# Designing a minibinder for a Holliday junction resolvase

The target is the Holliday junction resolvase from Acidithiobacillus.

Target sequence: MSGRRSRNKGSRAERELFGLLADRLGQVVTRNLSQTRDAGCDSLSVPGFAIECKRVETTFQNAWMRQAVEATHSGHEIPVVFYRQSHHPWRAAFRCSDLLNHQAYTGLAHLDLDDAATFMRERVAPC

Starting binder: MLEIDLSKIQSATTLRIYLKVLKEFGVKSKVANEKLKLIIDGKEYIMTPKEAYDILKKSYDKKIQ

In silico complex, binder last:
Amino acid sequence: MSGRRSRNKGSRAERELFGLLADRLGQVVTRNLSQTRDAGCDSLSVPGFAIECKRVETTFQNAWMRQAVEATHSGHEIPVVFYRQSHHPWRAAFRCSDLLNHQAYTGLAHLDLDDAATFMRERVAPC
Amino acid sequence: MLEIDLSKIQSATTLRIYLKVLKEFGVKSKVANEKLKLIIDGKEYIMTPKEAYDILKKSYDKKIQ
């Protein structure tokens, strides 16, 4: 039973996030319609990124990033976990190694929505 | 070794991200003494994360003015 309520809360949060990202990226951001029961999201609509969306009451959990890494389709996408807690703004967790493109910088960096969107926009631009 | 080519950084946000990560690793990280390569106008400079932070901070401050 909690899965349906979690799915509805996650679906509303996902639509909110995608609207905010679309505004900042200048492109449509859509969920992968093949998702069925996950509260998170599939990042395939933003090239180069695997987007996870979490609407939660707890502090950030490292397991969410591990799940996002496992959910990448090709292994070439940068996993990013957008999360929002009640009474807090959206934030995005990235691996520092992805942000700096260097594996020695382990750990996560937590960006606000605007900085995350800008990083993603620069990576979406053609080479 | 980490390479940062200043000519490839096109936004203040990218600089802010580098500054955020470099500051943390330059002060309280096991990579604080690990050198990185900063490329400025095609010339390569080997320095610590702290030294790179200072240089990138100037570039950031210029971009946000």

All structures and binding effects described here come from computation, not experiment.

## Phe25Asn + Val31Gly

In the binder's first helix, Phe25 packs against target Cys96, Tyr105 and Thr106, while Val31, in a loop, also meets Tyr105. Should Phe25Asn + Val31Gly be avoided?

No, it boosts predicted binding and becomes the current lead. Gly31 makes no lasting contact, but Asn25 keeps Tyr105 and hydrogen-bonds to the target's Thr106 backbone. A small amide may suit this loop, though either mutation could be responsible.

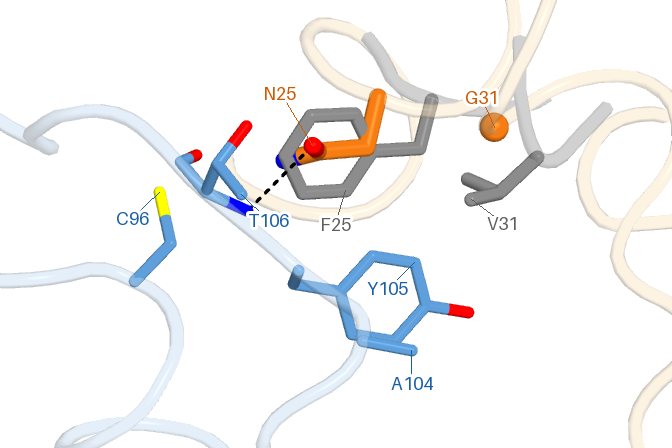
Phe25Asn + Val31Gly near target Cys96, Tyr105 and Thr106, with old side chains gray, new ones orange and target residues blue. Dashes in these pictures mark polar contacts in a single prediction; the text follows the consensus of the predictions, so the two can differ.

## Lys20Phe + Leu22Ile + Glu34Tyr + Pro49Ser

The binder's helical Lys20 hydrogen-bonds to the target's His110 backbone and lies against Leu111. Glu34 touches target Ala104, while Leu22 and Pro49 graze Tyr105. Do these mutations compromise binding relative to the current lead?

Yes, predicted binding falls, and no reliable pose emerges. Phenylalanine cannot donate lysine's side-chain hydrogen bond, which is one possible cause.

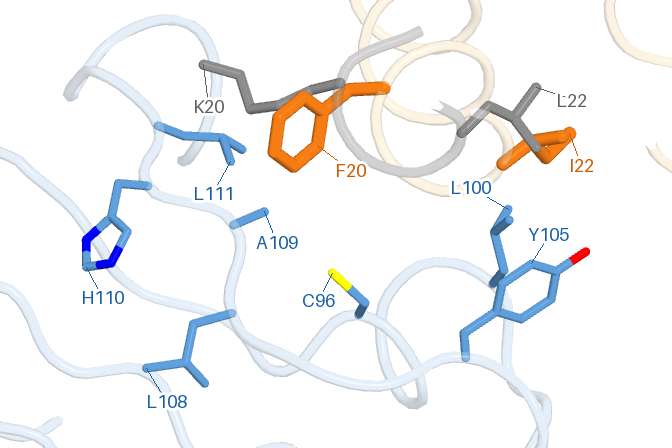
Lys20Phe + Leu22Ile near target Leu100, Tyr105, His110 and Leu111.

## Leu2Trp + Thr14Ser + Arg16Lys + Leu36Phe

Binder Leu2 nestles against target Leu100, His102 and Tyr105, and Leu36 brushes Tyr105. In the first helix, Thr14 hydrogen-bonds to target Glu122 and Arg16 forms a salt bridge with Asp115. Would you expect these mutations to help engagement?

No, they should hinder it severely, and the model cannot place the binder with confidence. Two larger rings may crowd target Tyr105, or the polar swaps may reach their partners less well.

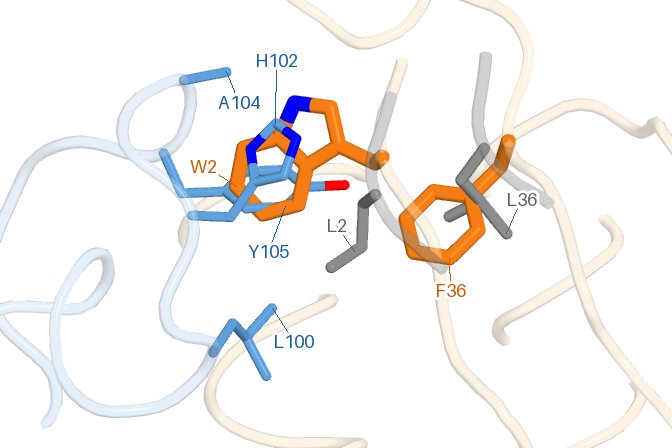
Leu2Trp + Leu36Phe, laid onto the earlier design's pose, near target Leu100, His102 and Tyr105.

## Tyr18Leu + Glu34Ala

The binder's helical Tyr18 rests on target Leu100, and its loop residue Glu34 on Ala104. How does shrinking both look for binding?

Very poor: predicted binding deteriorates sharply, with no dependable pose. The shorter side chains may fall short of the target.

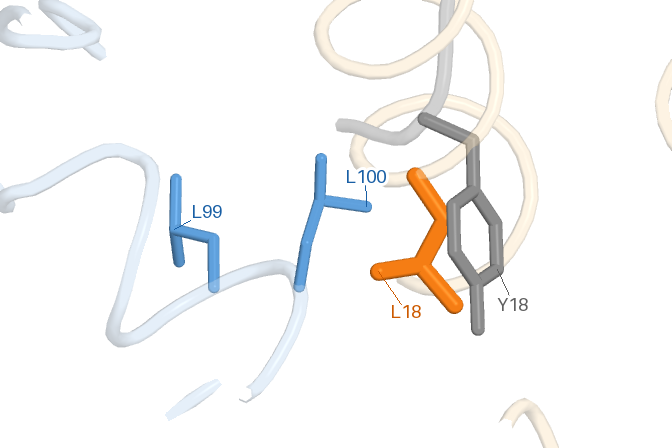
Tyr18Leu beside target Leu99 and Leu100.

## Ile17Val + Lys20Arg

Binder Ile17 sits on a hydrophobic patch of target Leu99, Leu111 and Phe119. One helical turn on, Lys20 bonds to the target's His110 backbone. Should these conservative swaps be avoided?

Yes, modelled binding drops. Val17 keeps all three partners and Arg20 keeps the hydrogen bond, but the arginine comes close to target Arg91. Repulsion between like charges may contribute, as may valine's smaller surface.

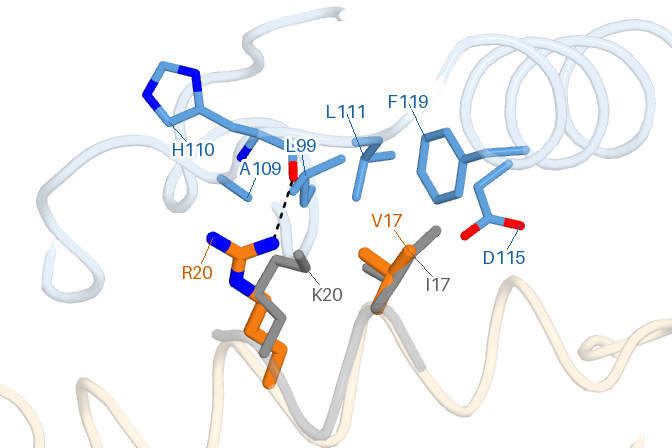
Ile17Val + Lys20Arg near target Leu99, His110, Leu111 and Phe119.

## Leu2Ile + Thr14Trp

Binder Leu2 contacts target Leu100, His102 and Tyr105, with a backbone hydrogen bond to His102. Thr14 bonds to target Glu122. Does this pair compromise binding?

No, it is a large predicted improvement and becomes the current lead. Ile2 keeps only the packing against His102 and Tyr105. Trp14 preserves the Glu122 bond and adds contact with target Phe119. Tryptophan offers both a broad nonpolar face and a hydrogen-bond donor, making it the likelier contributor, although it is not tested alone.

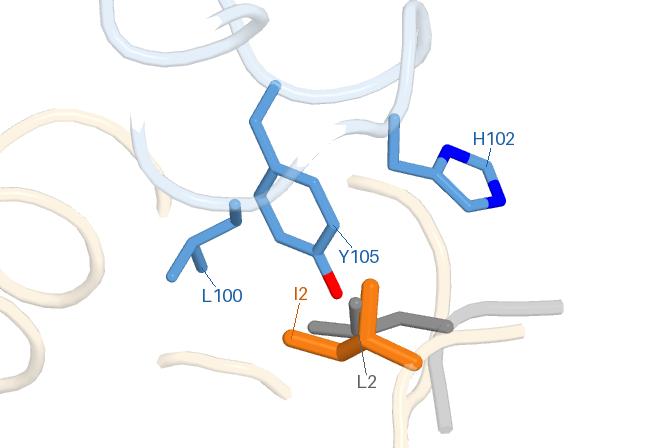
Leu2Ile beside target Leu100, His102 and Tyr105.

## Trp14Ile + Lys30Pro

Binder Trp14 engages target Phe119 and Glu122, whereas Lys30, in a loop, has no lasting partner. Would you expect this pair to help?

No, it should hinder engagement. Ile14 packs against target Thr118, Phe119 and Glu122 but loses the hydrogen bond, and Pro30 stays clear. The pose shifts, pulling binder Ile2 off the target. Hydrophobic contact alone may be insufficient at position 14.

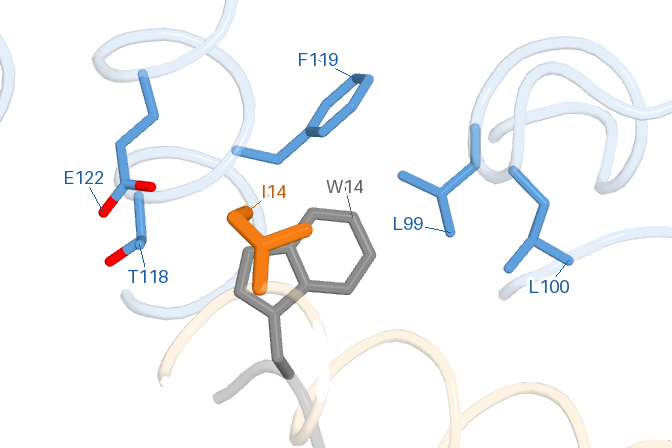
Trp14Ile near target Thr118, Phe119 and Glu122.

## Glu24Tyr + Asn33Phe

The binder's helical Glu24 lies against target Cys96 and Gly107, while its loop residue Asn33 is off the interface. How do two aromatic replacements look?

Very poor: predicted binding falls steeply and the pose is uncertain. Tyrosine may be too bulky here, or phenylalanine may disturb the binder's loop.

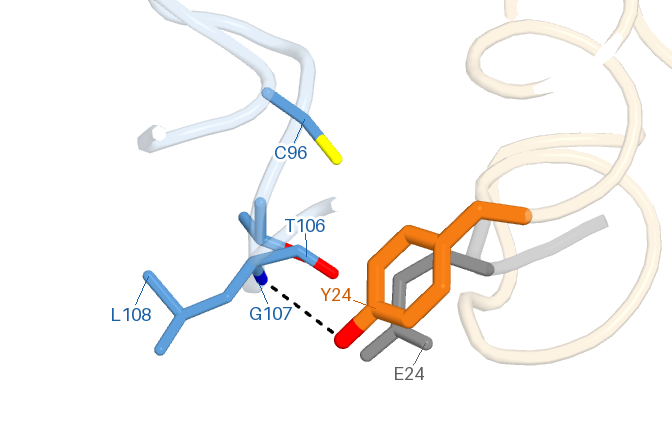
Glu24Tyr near target Cys96, Thr106 and Gly107.

## Gln10Lys + Lys28Asp + Lys30Pro + Ser59Ala

Binder Gln10, Lys28 and Lys30 lie in loops and Ser59 in the second helix, none in steady contact with the target. Should these mutations be avoided?

No, they boost predicted binding, and all four enter the current lead. Only Pro30 reaches the target, grazing Ala104 and Thr106. Nearby, binder Glu34 gains a hydrogen bond to target His102 and packing against Tyr105. Proline may stiffen the loop into a useful shape, but its effect is not isolated.

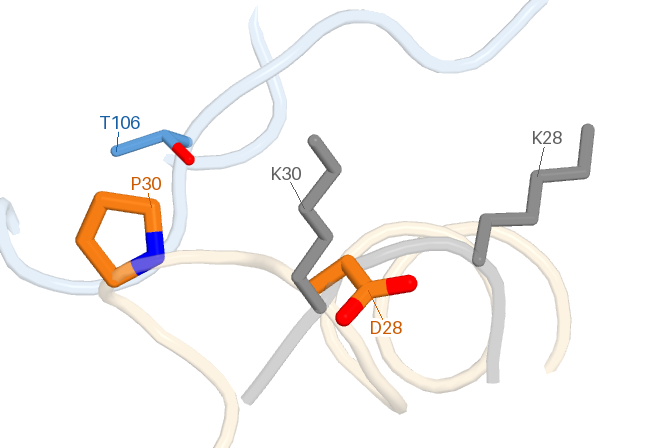
Lys30Pro + Lys28Asp near target Thr106, with the old binder laid onto the new pose.

## Asn25Leu + Pro30Arg + Glu34Gln + Lys35Ile

These binder residues face the target's loop: Asn25 bonds to the Thr106 backbone, Glu34 bonds to His102 and Tyr105, and Pro30 and Lys35 make light contact. Does replacing them compromise binding?

Yes, according to the prediction. Leu25 still meets Tyr105 but loses its hydrogen bond, Gln34 bonds only to the target's Ala104 backbone, and Arg30 and Ile35 lose touch. The thinner polar network probably costs binding.

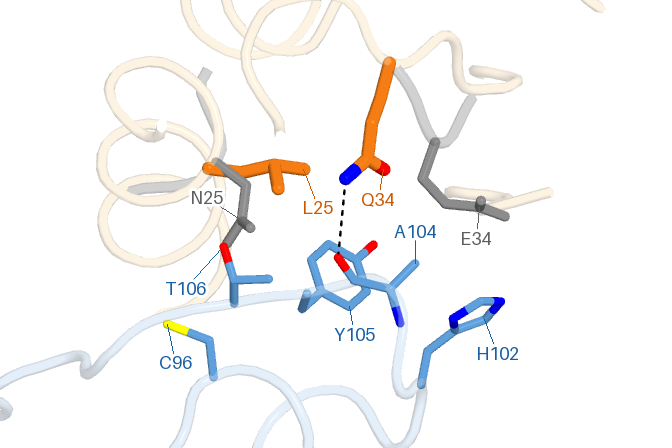
Asn25Leu + Glu34Gln near target His102, Ala104, Tyr105 and Thr106.

## Pro30Lys + Leu36Val

Binder Pro30 skims target Ala104 and Thr106, and Leu36, on a strand, skims Tyr105. Would you expect these mutations to help?

No, they should hinder engagement. Val36 keeps its light contact, but Lys30 has none, and binder Glu34 loses its hold on Tyr105 and its bond to target His102. This fits the idea that proline positions the loop.

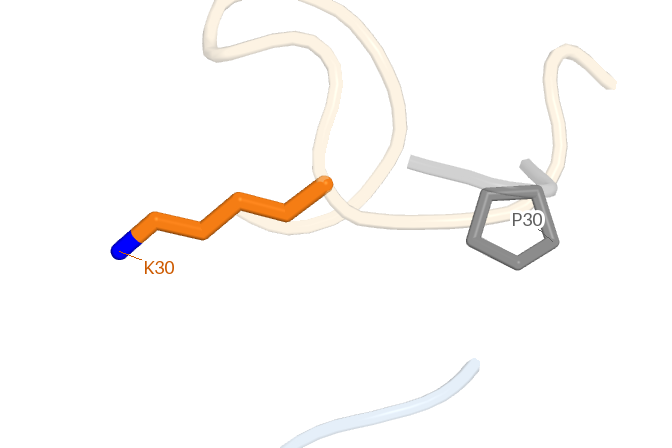
Pro30Lys, with the old binder laid onto the new pose and no target residue close enough to draw.

## Met1Asn + Ser29Gln

At the binder's tip, Met1 brushes target His102, while Ser29, in a loop, hydrogen-bonds to target Thr106. How does this pair look?

Poor; modelled binding deteriorates. Asn1 still brushes His102, but Gln29 loses its bond and binder Glu34 leaves His102. Glutamine may be too long for serine's close-range interaction.

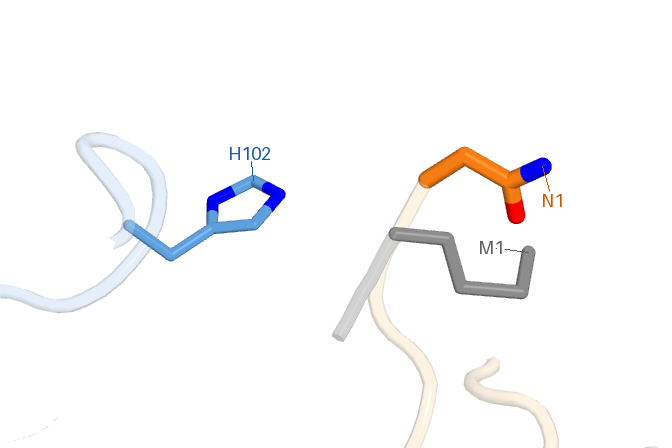
Met1Asn beside target His102.

## Lys20Arg + Pro30Met

Binder Lys20 bonds to the target's His110 backbone, and Pro30 lightly meets Ala104 and Thr106. Should this pair be avoided?

Yes, predicted binding drops. Arg20 keeps the bond but again approaches target Arg91. Met30 loses contact, and binder Glu34 loses its His102 bond. Charge repulsion and a looser loop are both plausible causes.

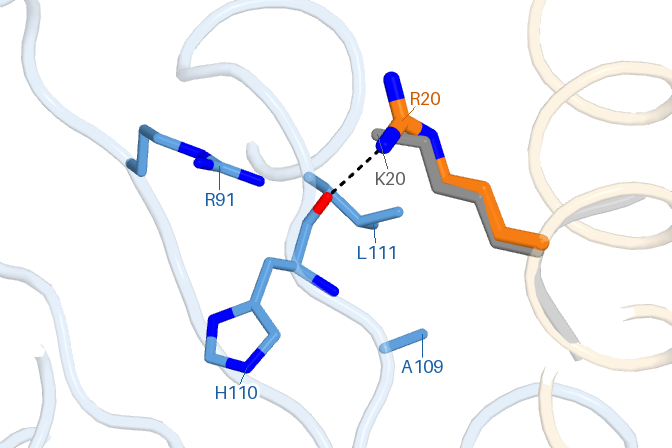
Lys20Arg near target Arg91, His110 and Leu111.

## Asn25Glu + Leu38Phe

Binder Asn25 touches target Tyr105 and bonds to the Thr106 backbone, while Leu38 sits on a strand off the interface. Do these mutations compromise binding?

Yes, heavily, in the model. Yet Glu25 keeps both interactions and adds target Cys96 and Gly107, while Phe38 stays clear. Binder Ile2, Ile17 and Glu34 each lose a contact as others form elsewhere, so the contacts do not readily explain so large a fall.

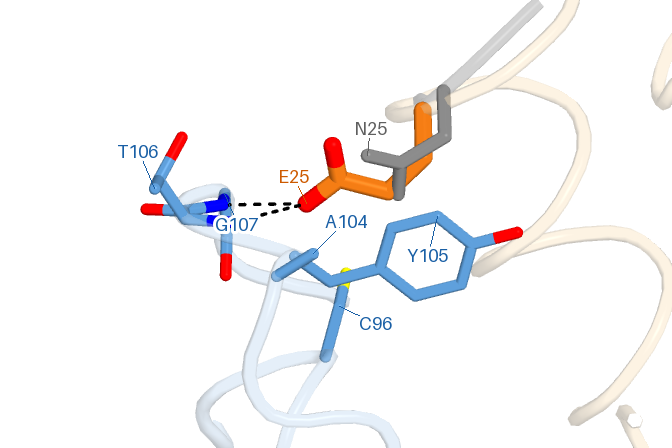
Asn25Glu near target Cys96, Tyr105, Thr106 and Gly107.

## Ile2Ser + Val21Leu + Glu24Pro + Glu34Ala

Binder Ile2 and Glu34 both meet target His102 and Tyr105. In the first helix, Val21 fits among target Cys96, Leu99, Leu100 and Tyr105, and Glu24 touches Cys96 and Gly107. Would you expect these mutations to help?

No, they should greatly hinder engagement, and no trustworthy pose results. Proline can disrupt a helix, leucine may overfill valine's space, and serine and alanine offer little reach.

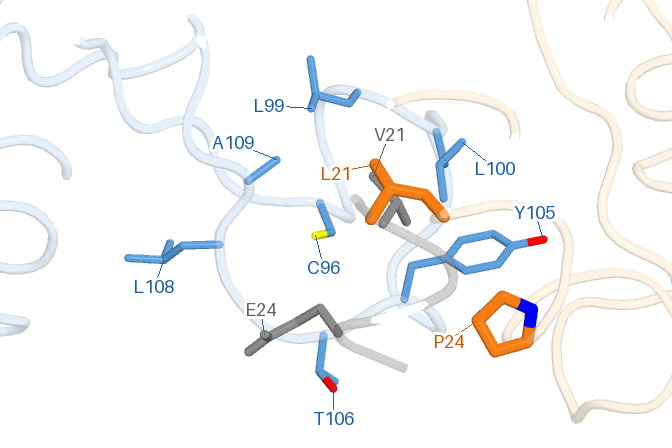
Val21Leu + Glu24Pro near target Cys96, Leu99, Leu100 and Tyr105.

## Thr13Leu + Trp14Val + Asn25Leu + Lys35Phe

Binder Thr13, Trp14 and Asn25 hydrogen-bond to target Asp115, Glu122 and Thr106 respectively, and Lys35 grazes Tyr105. How do nonpolar replacements look?

Very poor: predicted binding plunges and the binder's placement is unclear. These side chains cannot make those bonds, which probably leaves polar target groups without partners.

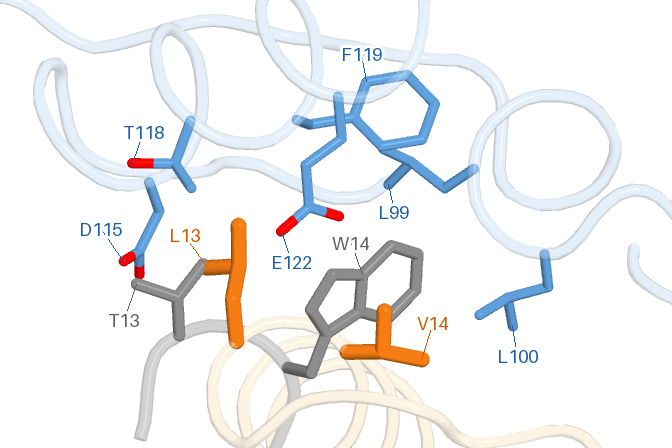
Thr13Leu + Trp14Val near target Asp115, Thr118, Phe119 and Glu122.

## Glu34Gly + Leu36Arg

Binder Glu34 engages target His102, Ala104 and Tyr105, and Leu36 just reaches Tyr105. Should these mutations be avoided?

Yes, computed binding drops. Neither new residue holds a contact. Glycine removes the side chain and adds flexibility, likely loosening the grip on the target's loop.

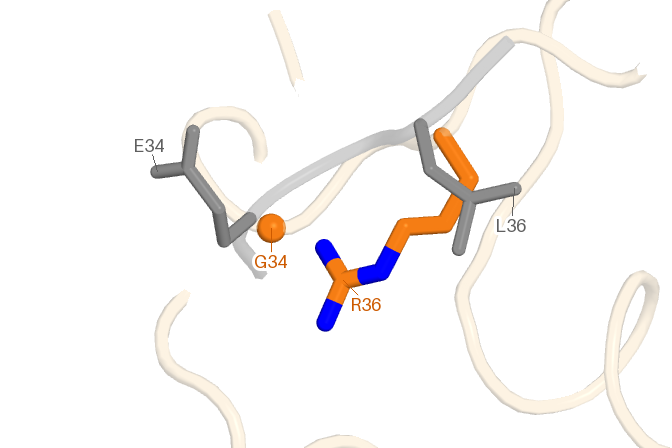
Glu34Gly + Leu36Arg, with the old binder laid onto the new pose and no target residue close enough to draw.

## Trp14Ile + Val21Thr

Binder Trp14 meets target Phe119 and Glu122, while Val21 sits among Cys96, Leu99, Leu100 and Tyr105. Does this pair compromise binding?

Yes, the predicted loss is large, with no convincing pose. Isoleucine lacks tryptophan's hydrogen-bond donor, and threonine, though shaped like valine, would bring a hydroxyl to a largely nonpolar site.

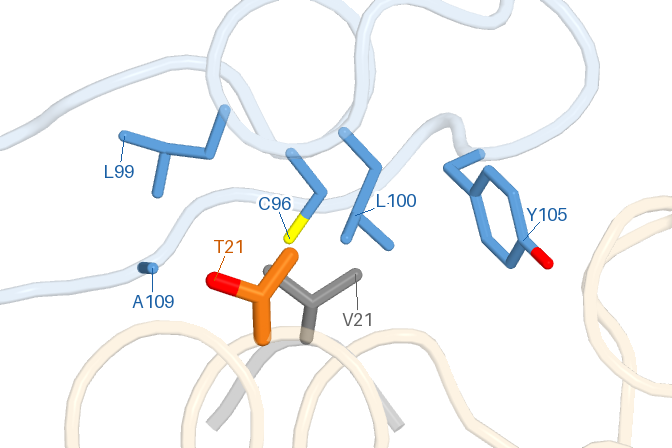
Val21Thr near target Cys96, Leu99, Leu100 and Tyr105.

## The resulting design

The best design carries Leu2Ile + Gln10Lys + Thr14Trp + Phe25Asn + Lys28Asp + Lys30Pro + Val31Gly + Ser59Ala. Its interface is confidently modelled, and it is predicted to bind far better than the starting binder.

Final binder: MIEIDLSKIKSATWLRIYLKVLKENGVDSPGANEKLKLIIDGKEYIMTPKEAYDILKKAYDKKIQ

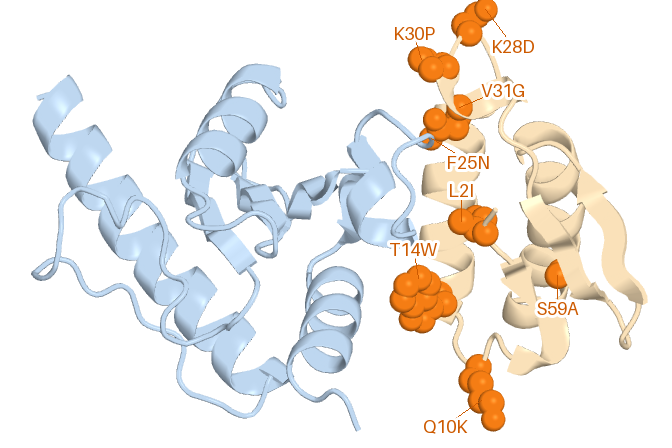
The final complex, with the target pale blue, the binder pale orange and side chains that differ from the start as orange spheres.

## What this target wants

The predictions favor a binder helix with a nonpolar center: Ile17, Tyr18 and Val21 cover the target's patch of Cys96, Leu99, Leu100, Leu111 and Phe119. Around it they favor polar partners, with binder Thr13 and Arg16 at target Asp115, and Lys20 at the His110 backbone. Binder Trp14 serves both roles, packing against Phe119 while bonding to Glu122.

Along the target's loop from His102 to Gly107, they favor packing from binder Ile2 and Glu24 and hydrogen bonds from Asn25, Ser29 and Glu34, perhaps positioned by Pro30.

Since mutations are always tested in groups, individual lessons remain inferences. The predictions disfavor replacing these hydrogen-bonding residues with aliphatic ones, placing arginine at binder position 20 near target Arg91, adding polarity at position 21, and putting tyrosine or proline at position 24.